User: The target is a PhoU domain-containing protein from Chloroflexota: MSEIALLRQQIEFELVAMRRGLTGLASGRARHDFIHASMSRIGTCQDHLAHHLGDNTATMMVCQIYIDTMEQVLPQE

The starting nanobody, numbered sequentially along its chain: QVQLQESGGGLVQSGGSLRLSCAASRNISDAFSIGWYRQAPGNQRELVASIIFNRLIYYVDSVKGRFTISRDIAENTVYLQMNSLNPEDTAVYYCKGGWADDDGGSLYWGKGTQVTVSS

All structures and binding effects here are computed, not measured.

The first mutant combines F32→T in CDR1, L56→G in CDR2 and D102→V in CDR3. F32 touches target L22 and M39, L56 meets target T59, V62 and C63, and D102 has a backbone hydrogen bond with target R31. Describe the change in predicted affinity.

Model: Predicted affinity falls, so the starting design remains the template. No reliable pose emerges. Shrinking two hydrophobic side chains may be costly, but the swaps cannot be judged separately.

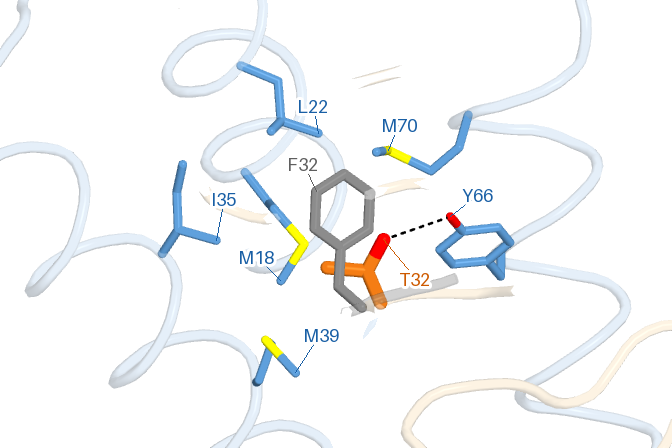
F32→T near target L22 and M39, with the old side chain gray, the new one orange and target residues blue. Each close-up shows one of several predicted models, with close polar atoms joined by dashes; a bond that most other predictions lack is treated as absent in the text.

User: Binder S33 hydrogen-bonds to target Y66, and CDR3's S106 grazes target L22 and R31. How would S33→G, L56→F and S106→A change engagement?

Model: They strengthen predicted engagement, and this becomes the template. F56 meets target Q46, T59 and V62, while binder I52 gains target C63. G33 and A106 make only faint contact. The larger ring plausibly covers the helix better, though its contribution is not isolated.

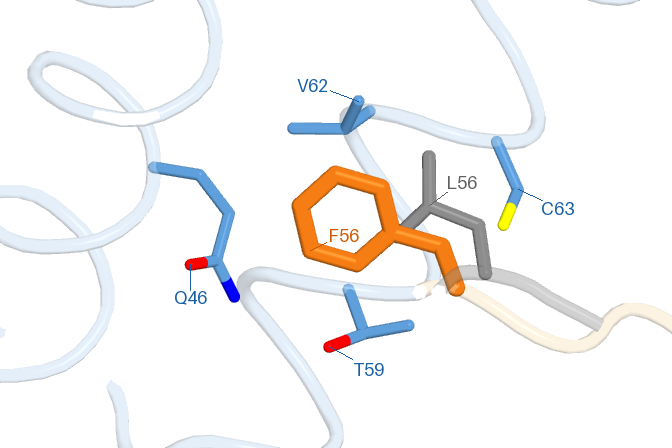
L56→F beside target Q46, T59, V62 and C63.

User: CDR1's D30 brushes target H36, and CDR2's Y58 rests on target M60, C63 and I67. Does the D30→H, Y58→F mutant bind more tightly than the template?

Model: No, it is predicted to bind about as tightly, and the template stays. Both positions keep their contacts, although binder A100 loses a backbone hydrogen bond with target R31. The tyrosine hydroxyl appears dispensable.

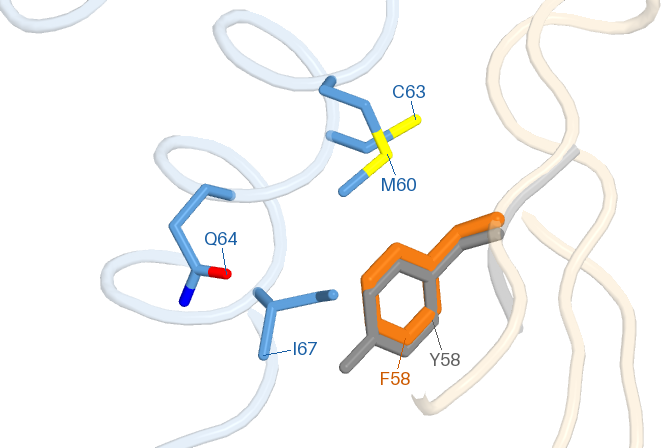
Y58→F beside target M60, C63 and I67.

User: CDR2's F53 contacts target L15, M18, M39, I42 and Y66, while CDR3's A100 contacts target R31 and I35. Is binding diminished with F53→I and A100→V?

Model: No, predicted binding is enhanced, and both swaps enter the template. The pose shifts: I53 keeps target M39 and I42, V100 meets target M18 and I35, and binder S29 and D30 gain hydrogen bonds to target H36 and H32, respectively. Redistributing hydrophobic bulk may let the loops settle better.

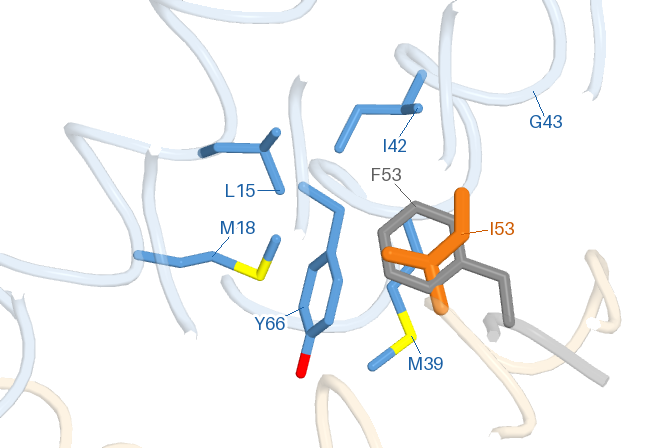
F53→I among target L15, M18, M39, I42 and Y66.

User: Binder F32 now touches target M18, Y66, M70 and L74. Its neighbor A31 grazes target M39, and CDR3's K96 forms a salt bridge with target E71. Tell me plainly whether A31→F, F32→M and K96→Q help or harm.

Model: They harm predicted binding and are dropped. F31 still only grazes the target, M32 meets target L15, M18, R19 and M70, and Q96 loses the salt bridge. Losing that charge pair and the ring at 32 may outweigh contacts gained elsewhere.

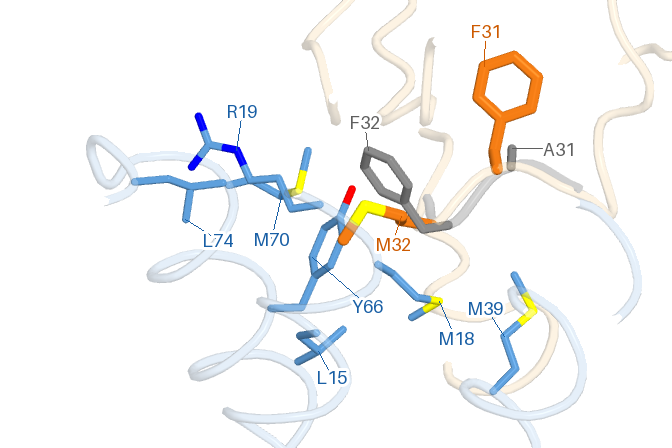
F32→M and A31→F near target M18, M39, Y66 and M70.

User: CDR3's D103 lightly touches target R20. Describe the change in predicted affinity from D103→G together with F32→L.

Model: It falls, so the template stands. L32 keeps target M18 and M70 but loses Y66 and L74, and G103 has no lasting contact. Leucine may fill this hydrophobic patch less fully.

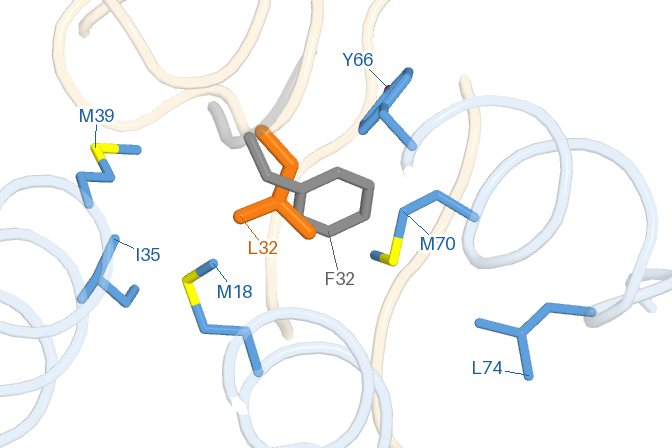
F32→L near target M18, Y66, M70 and L74.

User: CDR1's S29 has a backbone hydrogen bond with target H36, and CDR3's D101 skims target R31. How would S29→K and D101→L change engagement?

Model: They weaken modelled engagement, and neither is kept. L101 gains a backbone hydrogen bond with target R31, but K29 makes no stable contact and binder N54 loses target M39. The new bond apparently fails to compensate.

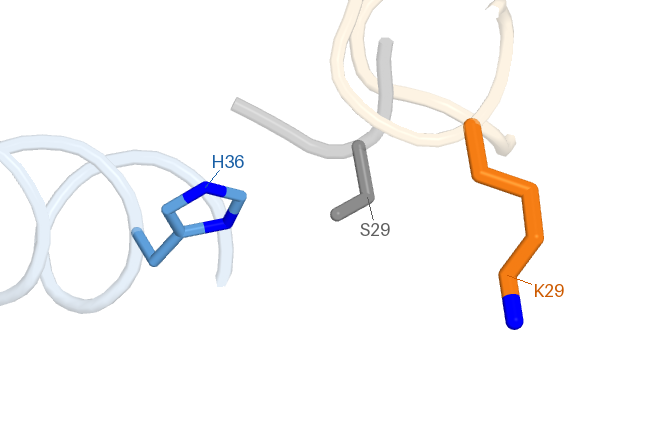
S29→K beside target H36.

User: In CDR2, I52 lies against target C63 and Y66, and I57 brushes that cysteine. Binder V100 touches target M18 and I35. Does the I52→F, I57→V, V100→L mutant bind more tightly?

Model: No, far less tightly by prediction, so it is set aside. Larger side chains at 52 and 100 might crowd the interface, but there is no dependable pose to check this against.

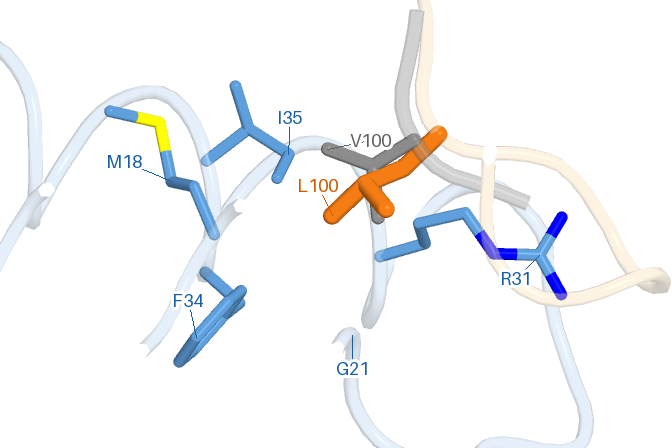
V100→L overlaid on the template's pose, near target M18, G21 and I35.

User: Is binding diminished by F32→L alone, replacing the ring that touches target M18, Y66, M70 and L74?

Model: Yes, predicted binding is diminished, and F32 stays. Leucine again loses target Y66 and L74, and binder R55, L107 and W109 lose hydrogen bonds. This isolates the swap and suggests that hydrophobicity is insufficient without the ring's size or shape.

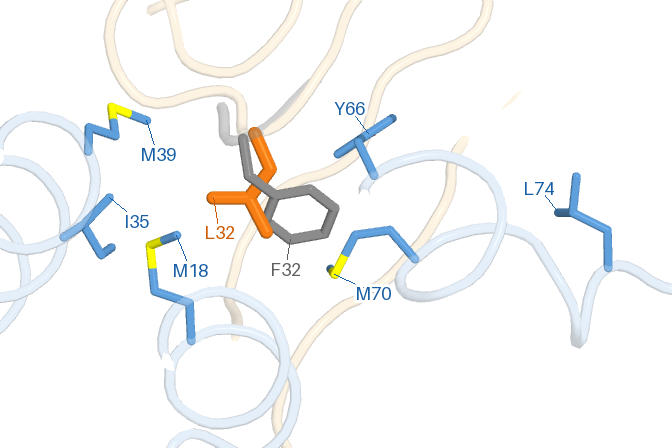
F32→L among target M18, I35, M39, Y66 and M70.

User: Binder D30 hydrogen-bonds to target H32 and H36. CDR3's L107 touches target E71 and L74, with backbone bonds to target P75 and E77. Do D30→V, F32→K and L107→Y help or harm?

Model: They greatly harm predicted binding and are discarded. No trustworthy pose results. Valine's side chain cannot hydrogen-bond, and lysine brings charge to a greasy patch, but any of the swaps could contribute.

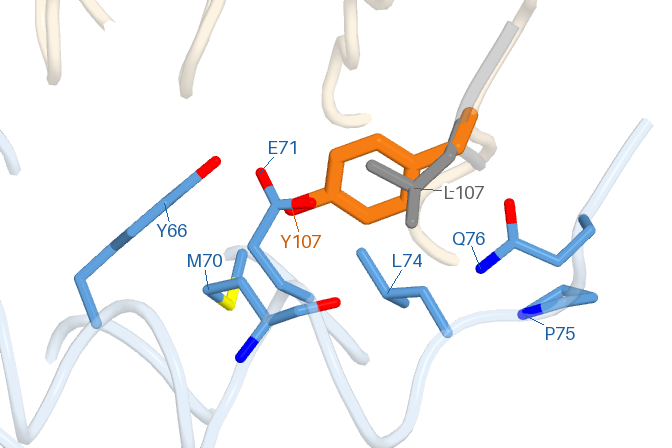
L107→Y overlaid on the template's pose, near target E71, L74 and P75.

User: CDR3's G105 shares a backbone hydrogen bond with target R19. Describe the change in predicted affinity from G105→F.

Model: Predicted affinity rises, making this the template. F105 lies against target R19, Y66 and M70, while binder F32 trades target M70 and L74 for L15, I35 and M39. The added ring probably fills space that glycine leaves empty, letting the two phenylalanines cover more hydrophobic surface.

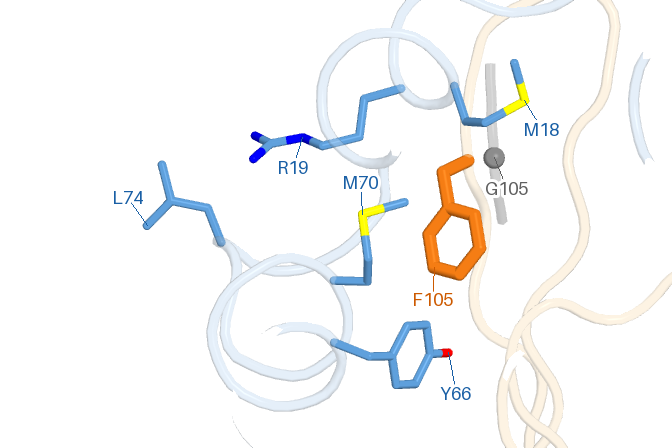
G105→F beside target R19, Y66 and M70.

User: Binder F32 now contacts target L15, M18, I35, M39 and Y66, V100 contacts target M18, G21 and L22, and L107 contacts target E71. How would F32→I, V100→F and L107→R change engagement?

Model: They sharply weaken predicted engagement, leaving the template unchanged. I32 retains only target M18 and Y66, and R107 hydrogen-bonds to the target's M70 backbone. F100 reaches more surface, yet binder D101 and D102 lose backbone bonds with target L22 and T23. Poorer filling at 32 and a displaced CDR3 may both matter.

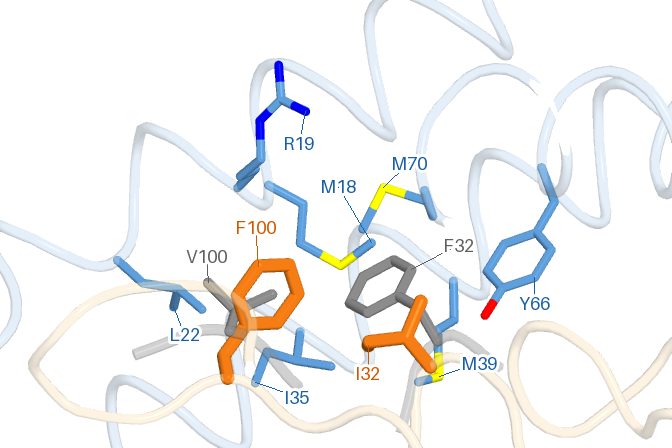
F32→I and V100→F among target M18, L22, I35 and Y66.

User: CDR3's G104 skims target M18 through G21, and binder D30 still bonds to target H32 and H36. Does the D30→N, G104→D mutant bind more tightly?

Model: No, it is predicted to bind far less tightly and is dropped. N30 keeps both histidine bonds, while D104 only brushes target R19. Binder S29 loses its bond to target H36, and V100 loses target M18 and G21. The loop may need glycine's flexibility, though the lost charge at 30 could also count.

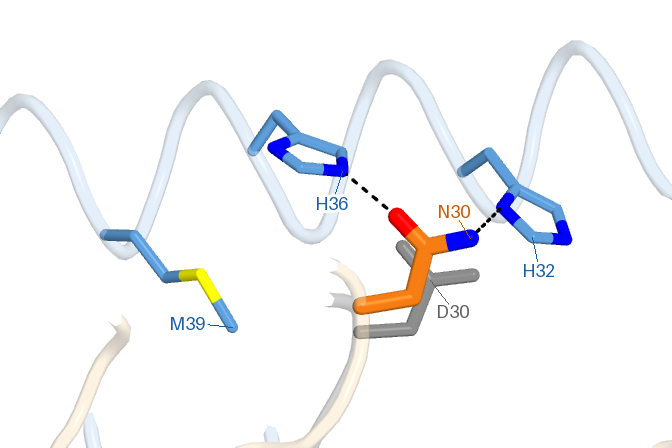
D30→N beside target H32 and H36.

User: Binder I52 touches target C63, Y66 and I67, and V100 sits against target M18, G21 and L22. Is binding diminished with I52→G and V100→H?

Model: Yes, predicted binding is greatly diminished, so the template holds. The pose is uncertain, but removing one hydrophobic side chain and making another polar plausibly weakens both patches.

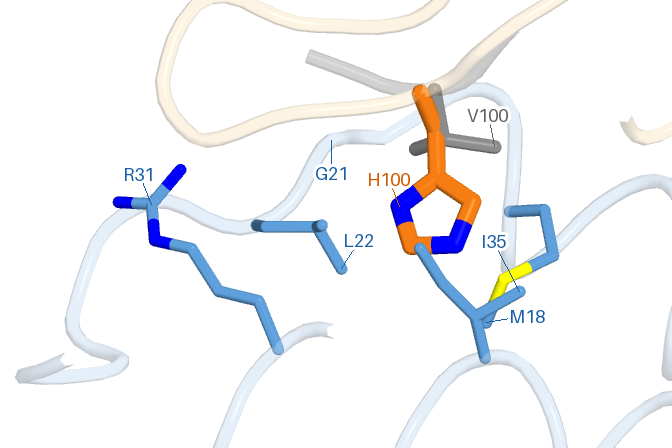
V100→H overlaid on the template's pose, near target M18, G21 and L22.

User: Binder L107 rests against target E71. Tell me plainly whether L107→V helps or harms.

Model: It severely harms predicted binding, and leucine stays. V107 scarcely reaches target M70 and E71, and binder Y58 loses target I67. Valine is probably too short, although these small contact changes do not fully explain so large a drop.

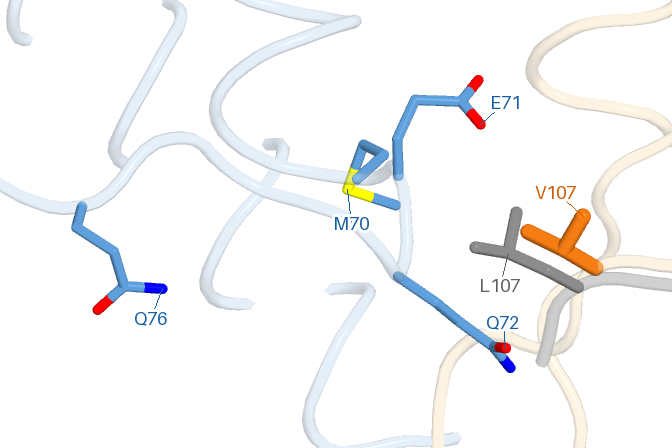
L107→V beside target M70 and E71.

User: Binder I53 contacts target M39 and I42, I57 grazes target T59 and C63, and L107 meets target E71. Describe the change in predicted affinity from I53→K, I57→T and L107→F.

Model: It falls steeply, and none is kept. No reliable pose is available. Charge beside hydrophobic target M39 and I42 is a plausible cause, as is a poorly fitting ring at 107.

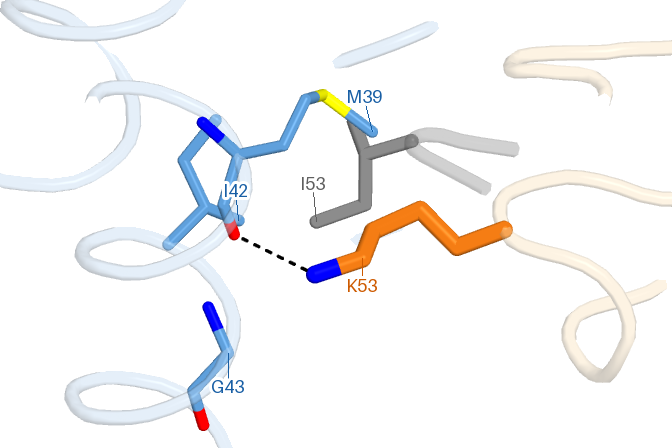
I53→K near target M39, I42 and G43.

User: Which design is best overall, and what does this target want?

Model: The best carries S33→G, F53→I, L56→F, A100→V, G105→F and S106→A. It is predicted to bind far better than the start, with a confidently modelled interface.

Its sequence: QVQLQESGGGLVQSGGSLRLSCAASRNISDAFGIGWYRQAPGNQRELVASIIINRFIYYVDSVKGRFTISRDIAENTVYLQMNSLNPEDTAVYYCKGGWVDDDGFALYWGKGTQVTVSS

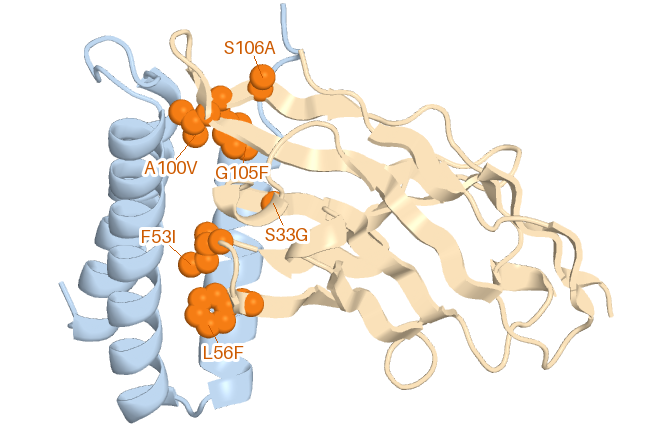
The final complex, with the target pale blue, the binder pale orange and side chains that differ from the start as orange spheres.

The predictions favor fitted hydrophobic coverage of the target's helices, especially around M18, M39, Y66 and M70. Single swaps give the clearest support to phenylalanine at binder positions 32 and 105, and to leucine over valine at 107. Combined swaps suggest aliphatic side chains at 52, 53 and 100 and aromatic rings at 56 and 58.

Around this core, the modelled interface pairs binder R55, K96 and D102 with oppositely charged target D47, E71 and R31, respectively, while binder S29 and D30 hydrogen-bond to the target's histidines.

The predictions disfavor shrinking 32 or 107. With less certainty, they also disfavor charge at 32 or 53, extra bulk at 52 or 100, stripping the side chain from 52, and replacing glycine at 104.